# Fitting a minibinder to a DinB-like protein

How does a small protein grip a surface that is partly greasy and partly charged? This site on a DinB-like domain-containing protein from an Acidobacteriaceae bacterium mixes leucines and methionines with lysines, arginines and histidines, spread over helices and loops. A binder must match that shape while compensating for the water it strips from polar groups.

Target sequence: MPDKELRQHLVTMLTEPNAHLTFDQVVSDFPPQYYGTMVDGHMHTAWQLLEHLRICQWDILEFSRDSDHVSPPFPEGYWPGQIAPPTDDAWNTSVERFKNDLQQMCDLISDESGDLFAKIPHGDGQTLLREALVLAKHNSYHMGQLVMLKKALKRLK

Starting binder, 64 residues with three helices: FEELLDALDDAFSAILQDDEIETDADYQRALTDAFEKILERAEEEGFDEGLVRLLAQEFYFAMF

This is the structural model for those sequences.
Amino acid sequence: MPDKELRQHLVTMLTEPNAHLTFDQVVSDFPPQYYGTMVDGHMHTAWQLLEHLRICQWDILEFSRDSDHVSPPFPEGYWPGQIAPPTDDAWNTSVERFKNDLQQMCDLISDESGDLFAKIPHGDGQTLLREALVLAKHNSYHMGQLVMLKKALKRLK
Amino acid sequence: FEELLDALDDAFSAILQDDEIETDADYQRALTDAFEKILERAEEEGFDEGLVRLLAQEFYFAMF
Repeated sequence: MPDKELRQHLVTMLTEPNAHLTFDQVVSDFPPQYYGTMVDGHMHTAWQLLEHLRICQWDILEFSRDSDHVSPPFPEGYWPGQIAPPTDDAWNTSVERFKNDLQQMCDLISDESGDLFAKIPHGDGQTLLREALVLAKHNSYHMGQLVMLKKALKRLK
Repeated sequence: FEELLDALDDAFSAILQDDEIETDADYQRALTDAFEKILERAEEEGFDEGLVRLLAQEFYFAMF
């Protein structure tokens, strides 16, 4: 597969991860009264999932481009400490940061001056291609959980 | 490669539209089954072993 086409496929996986659903489509109309609601059969609240998505994406992006990046402690550093947003603007702030980091990751993948197949010098054998695939799969999995949680919350009227 | 991406999209669409999949446990089980079948098909069709291995290797990171 030509390198340019592979980069485009990776970007598409990141921007349309769940059958053409975008991050915005999942989070923009999430009902605020339910950001911190625990639902039977679901392991996390919407806030926990959103912030987890943001932290993990931020970690992958910074690892991919910054040799001084220090990853959070696993697993607790990848999750928020609270089940609900700690402030009135925390949800929107997390959404904005996720979108900004997503765009920067897509820009990094699209930059043809970078080699998708080269090992990241400060890594342990990881390539940018690997980081893009990990991110795409991770985002798809947890956005799917948000979609299912949204459906479950509509049933609780 | 494009066929694999289509298969992944189809799997996510089917799972998210299935009203019998209600819990995180059901979701995770359904995804695991779908991904395993897609990876088996890709290997049988002689897909780039490096790409198939990367997809298989990173499957479990989606769950942390």

Every structure and binding outcome here is computed, and none is measured. Each candidate carries one mutation and is compared with the working design, the best design up to that point.

## 1. Y27Q

Q: What happens when Y27Q trades an aromatic ring for an amide in binder helix 2?

A: The candidate comes out far behind in the prediction. Y27 lies against target Y141, G144, Q145 and M148 and hydrogen bonds to the backbone of Y141. With glutamine, the binder cannot be placed reliably. The ring probably fills space beside the target's glycine that a flexible amide cannot, and Y27 stays.

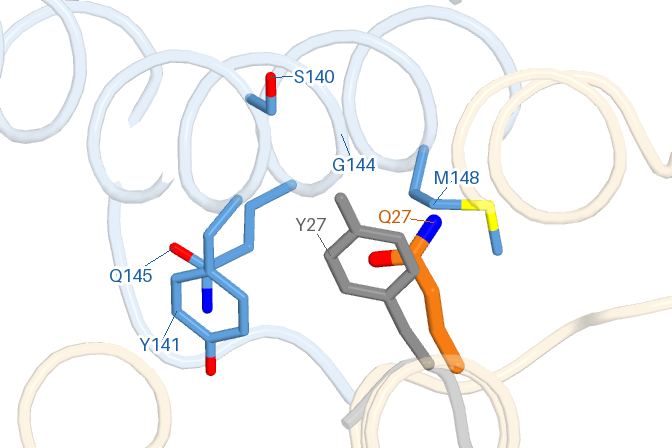
Y27Q near target Y141, G144, Q145 and M148, with the old side chain gray, the new one orange and target residues blue. Only one of the repeated predictions is pictured each time, with dashes for its possible hydrogen bonds; some don't hold up in repeat predictions, and the text doesn't count them.

## 2. F12M

Q: How does F12M, a flexible chain in place of a ring, fare in binder helix 1?

A: It comes out level and is not kept. Phenylalanine touches target N18 and S140, whereas methionine meets A19. Binder S13 also reaches A19, while binder L16 leaves N18. Contacts seem to shift along this target loop without net benefit.

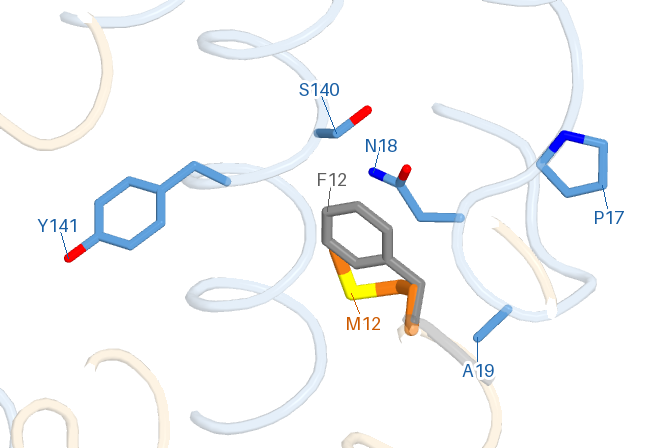
F12M beside target N18, A19 and S140.

## 3. E2R

Q: E2R reverses a charge at the start of binder helix 1. What follows?

A: The prediction is about even, so the working design stands. Arginine keeps glutamate's contact with target H9, adds a hydrogen bond to it and forms a salt bridge with target E5. Binder F1 loses its contact with H9. The new polar bonds may only repay the cost of displacing water.

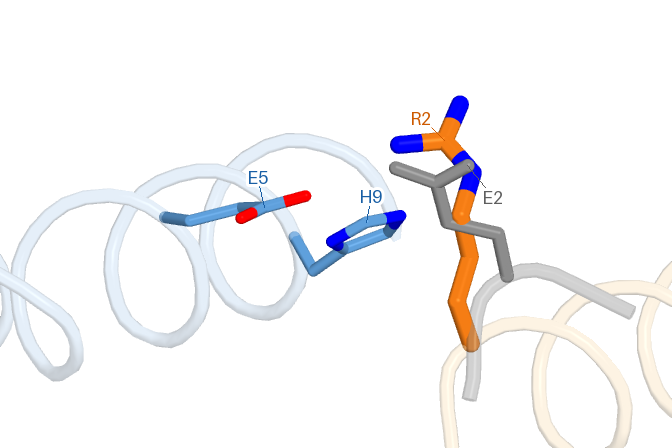
E2R with target E5 and H9.

## 4. E2I

Q: What about E2I, which puts a branched hydrocarbon at the same position?

A: This candidate comes out ahead in the prediction and becomes the working design. Where glutamate meets only target H9, isoleucine rests against E5, L6 and H9. Binder F1 moves from target L6 and H9 to L133, binder L5 also reaches L133, and binder D6 hydrogen bonds to H9. Farther away, binder L16 loses target V147.

Since arginine brings no gain, nonpolar packing seems to suit this spot better than either charge, though the rearranged neighbors may contribute.

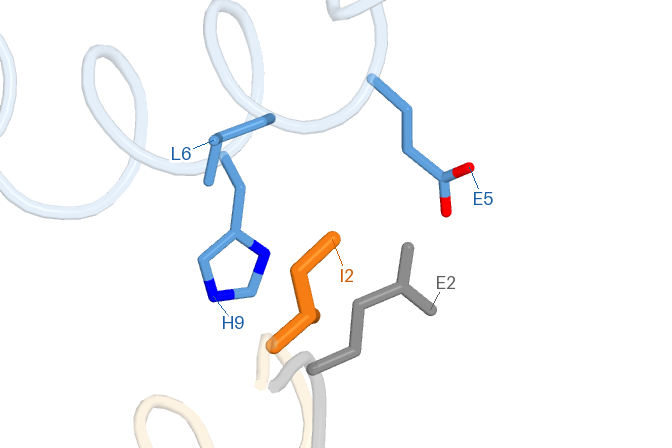
E2I against target E5, L6 and H9, with the old binder laid onto the new pose.

## 5. E22W

Q: What does E22W do by placing a large ring in the loop between binder helices 1 and 2?

A: The result is a draw, and E22 stays. The backbone hydrogen bond to target H42 persists, and tryptophan adds contact with target K151, A152 and R155. Binder D9, I15 and L16 also gain interactions, but binder I2 loses target E5 and L6, and binder D24 loses target M43. The gains and losses may cancel.

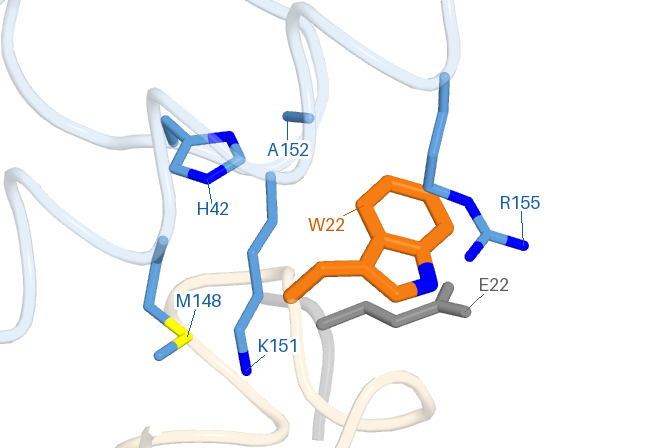
E22W among target H42, K151, A152 and R155.

## 6. F1L

Q: How does F1L, a smaller hydrophobic residue at the binder's amino terminus, compare?

A: It finishes level and is set aside. Phenylalanine touches target L133, leucine touches target L6 instead, and binder E58 loses contact with target K137. A chain end is plausibly mobile enough to use either greasy patch.

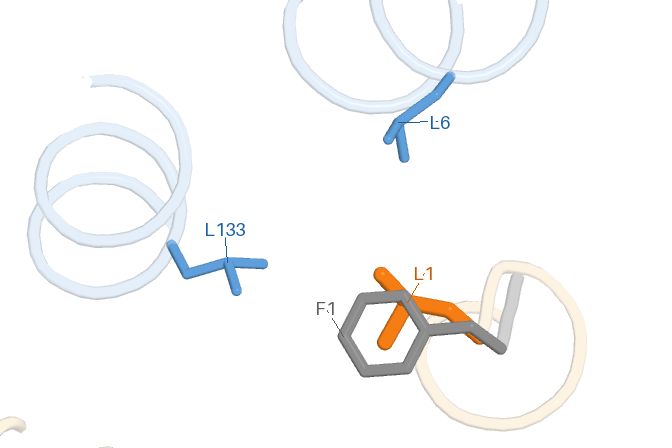
F1L with target L6 and L133.

## 7. F12E

Q: F12E replaces a ring in binder helix 1 with a negative charge. Where does that leave the design?

A: About where it was in the prediction, so F12 remains. In the working design, the ring lies against target S140 and Y141. Glutamate instead hydrogen bonds to S140 and forms a salt bridge with target K137. Binder E22 gains a salt bridge to target R155, while binder L8 loses K137 and binder Q28 loses Y141. Polar bonds appear to compensate for the lost packing.

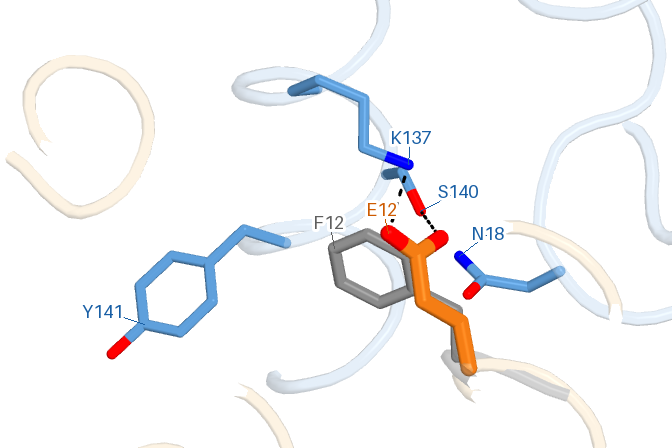
F12E near target K137, S140 and Y141.

## 8. D9Y

Q: What comes of D9Y, which exchanges a short acid for a bulky ring in binder helix 1?

A: It comes out behind in the prediction and is dropped. D9 has no consistent partner in the working design, whereas tyrosine touches target E16, P17 and A19 and hydrogen bonds to the E16 backbone. However, binder F64 loses its backbone hydrogen bonds to target H52 and H142, and binder F1 shifts from target L133 to L6. Accommodating the ring may disturb the fit elsewhere.

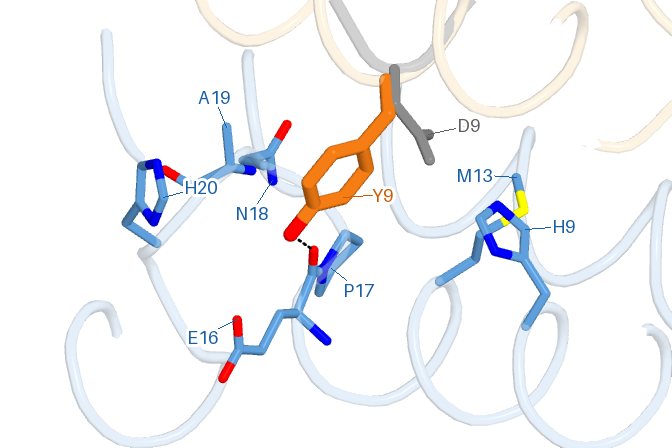
D9Y alongside target E16, P17, N18 and A19.

## 9. L8N

Q: L8N makes a leucine position in binder helix 1 polar. What is the effect?

A: The prediction hardly moves, and L8 is retained. Leucine leans on target K137, which asparagine only grazes. That contact seems to contribute little.

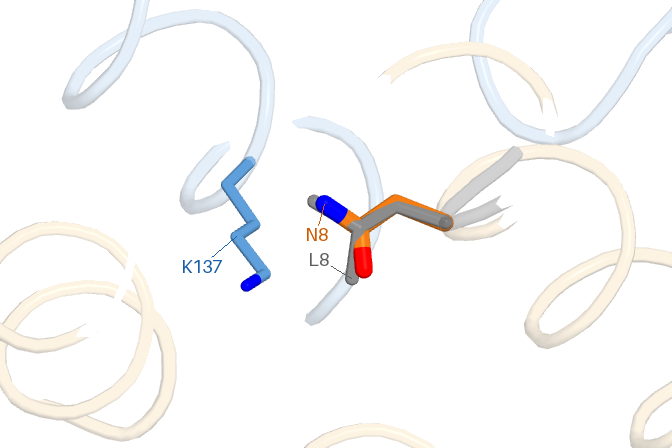
L8N next to target K137.

## 10. Q28E

Q: How does the design respond when Q28E turns an amide into an acid in binder helix 2?

A: The candidate ties with the working design and is not adopted. Glutamine rests on target Y141 and hydrogen bonds to it, while glutamate scarcely reaches it. Binder F1 also loses target L133. The hydrogen bond appears dispensable, perhaps because water can replace it.

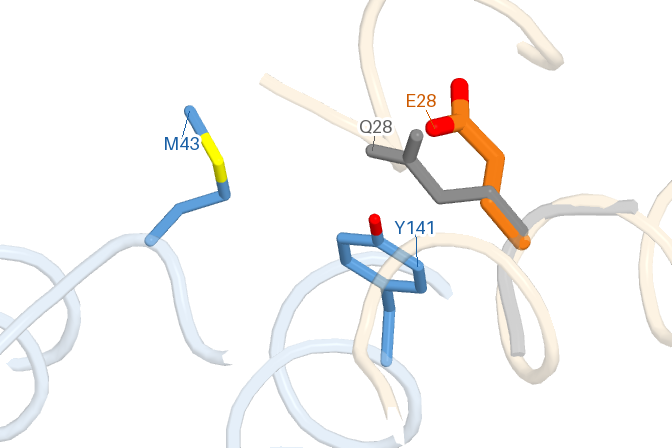
Q28E with target M43 and Y141.

## 11. D24Y

Q: What happens when D24Y puts an aromatic residue at the start of binder helix 2?

A: In the prediction it falls far behind, so D24 stays. The aspartate nestles against target H42, M43 and Q145. Its backbone hydrogen bonds to that of target G41, and it also bonds to Q145 and the M43 backbone. The tyrosine candidate has no trustworthy bound arrangement. A ring is probably too large for this close polar fit.

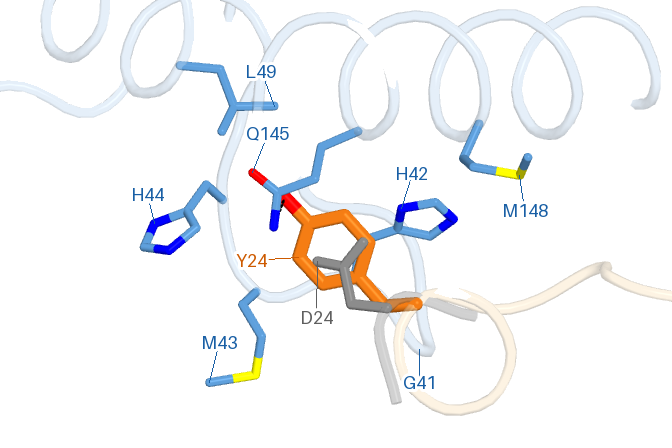
D24Y among target G41, H42, M43 and Q145.

## 12. E22N

Q: Back in the binder's first connecting loop, what does removing a charge with E22N do?

A: It comes out even and is not carried forward. Asparagine preserves the backbone hydrogen bond to target H42 and adds a hydrogen bond to target R155. Glutamate, tryptophan and asparagine all fare alike, suggesting that the backbone matters more here than the side chain.

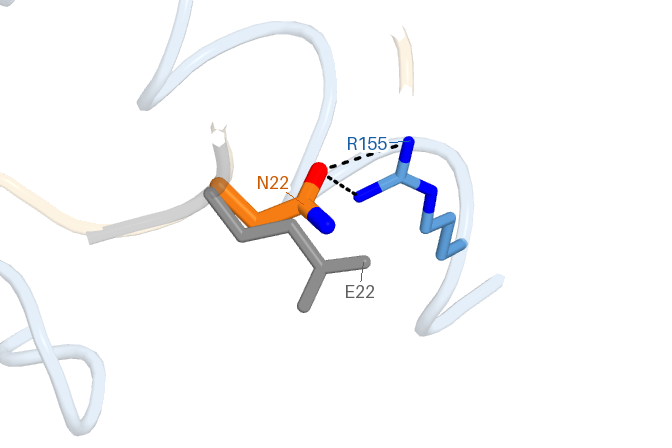
E22N beside target R155.

## 13. Q57R

Q: Q57R adds a positive charge to binder helix 3. How does it fare?

A: The prediction puts it behind, and Q57 remains. Glutamine only brushes target R130, but arginine brings a like charge close to it. Binder E58 also loses contact with target K137, and binder F64 loses its backbone hydrogen bond to target H142. Repulsion between the arginines is a likely cause.

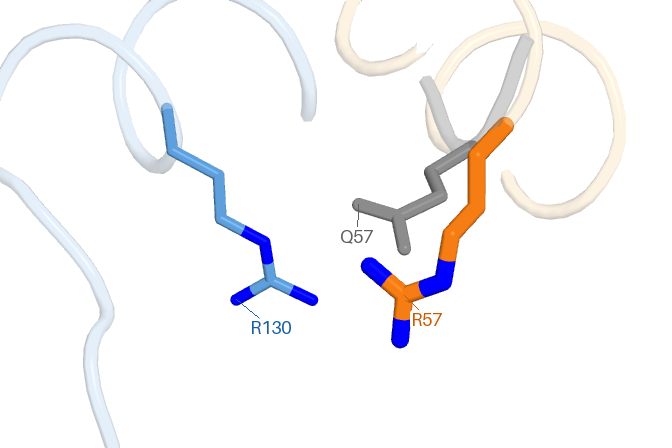
Q57R beside target R130.

## 14. F12L

Q: What about F12L, which swaps one hydrophobic residue for another in binder helix 1?

A: This mutation comes out behind in the prediction and is discarded. Leucine keeps phenylalanine's contact with target S140 but misses Y141. Binder I2 loses target L6, and binder L8 and E58 lose target K137, although binder S13 and A62 gain contacts.

Losing Y141 cannot be the whole explanation, because methionine and glutamate also lack that contact and finish level. Both find another partner, which the branched leucine may be unable to reach.

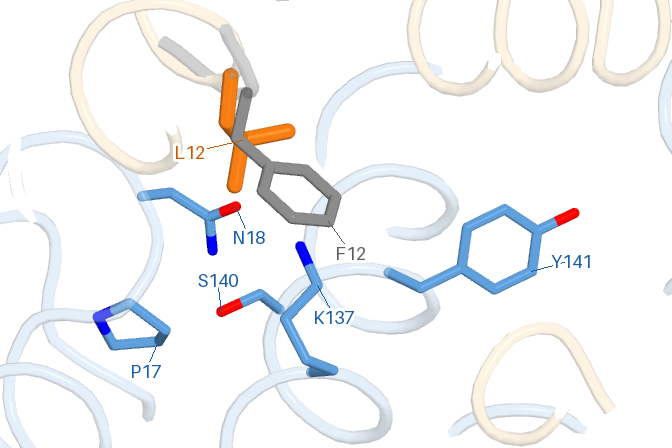
F12L near target K137, S140 and Y141.

## 15. E58F

Q: What follows when E58F replaces an acid with an aromatic ring in binder helix 3?

A: The two designs come out level, so the working design is unchanged. Glutamate lies against target L133, V134 and K137. Phenylalanine contacts target R130, L133 and V134, with a backbone hydrogen bond to K137. Hydrophobic character alone does not seem to improve this position.

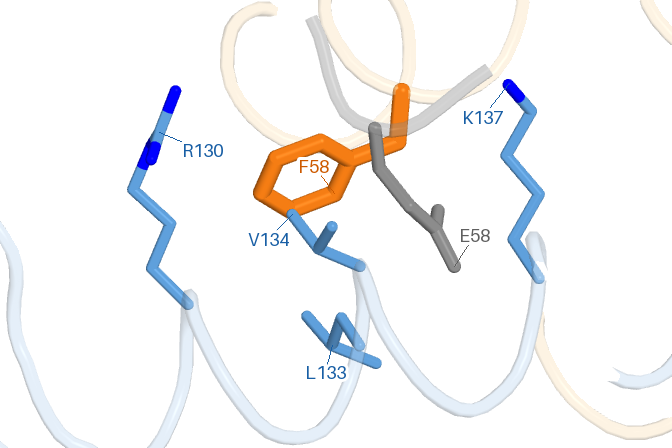
E58F against target R130, L133, V134 and K137.

## 16. E58V

Q: And E58V, which puts a small, branched side chain there?

A: It comes out far ahead in the prediction and joins E2I in the working design. Valine touches the same target residues as glutamate, L133, V134 and K137, so the contacts alone do not explain the gain. Valine plausibly avoids burying a charge against greasy side chains, while fitting more comfortably than the larger phenylalanine.

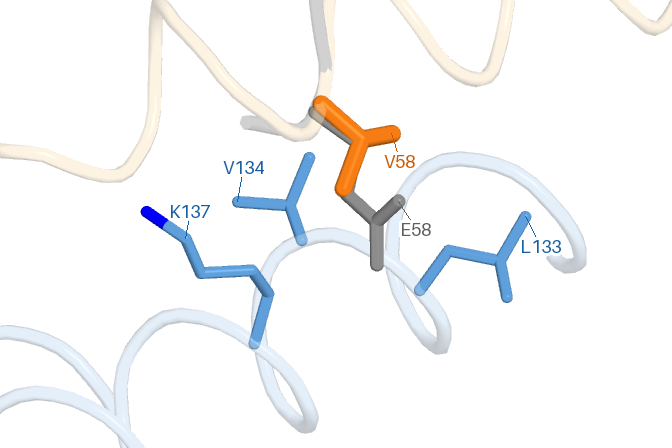
E58V against target L133, V134 and K137.

## 17. F35Y

Q: F35Y adds a hydroxyl to a ring in binder helix 2. What does that change?

A: The predicted outcome is much the same, and F35 stays. Phenylalanine touches target K137, whereas tyrosine makes no lasting contact with the target. Binder Y27 gains a hydrogen bond to the backbone of target S140, which may offset the loss.

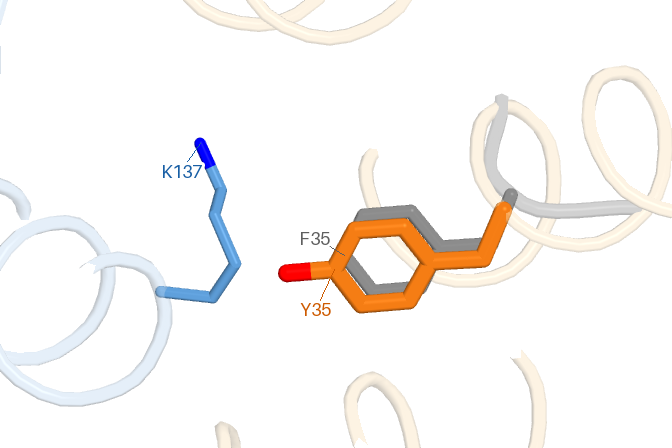
F35Y with target K137.

## What this target wants from a binder

The best design carries E2I and E58V. It comes out far ahead of the starting design in the prediction, and its interface is modelled with confidence.

Final sequence: FIELLDALDDAFSAILQDDEIETDADYQRALTDAFEKILERAEEEGFDEGLVRLLAQVFYFAMF

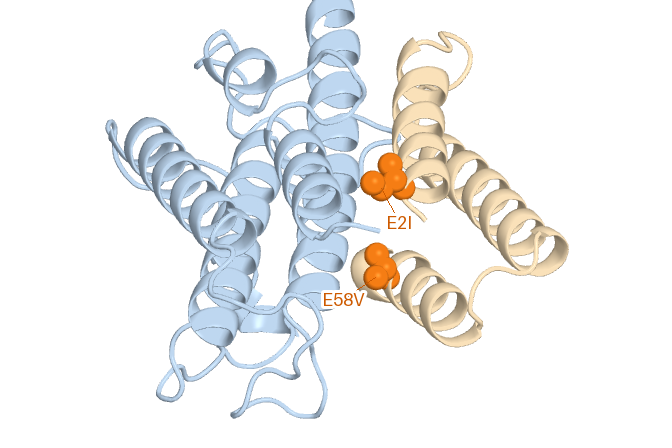
The final complex, with the target pale blue, the binder pale orange and the side chains changed by E2I and E58V shown as orange spheres.

The predictions favor keeping D24 and Y27 as anchors on binder helix 2: a short acid against the target's G41 to M43 loop, and a hydrogen-bonding ring against target Y141, G144, Q145 and M148. On the other helices they favor compact, branched hydrocarbons, with isoleucine at binder position 2 against target E5, L6 and H9, and valine at position 58 against target L133, V134 and K137.

Binder position 12 accepts phenylalanine, methionine or glutamate, but does less well with leucine. Positions 1, 8, 22, 28 and 35 tolerate the mutations tried. The predictions disfavor tyrosine at binder positions 9 and 24, glutamine at 27, and arginine at 57 beside target R130. At this site, predicted binding seems to depend more on a side chain's size and chemistry suiting its position than on adding contacts.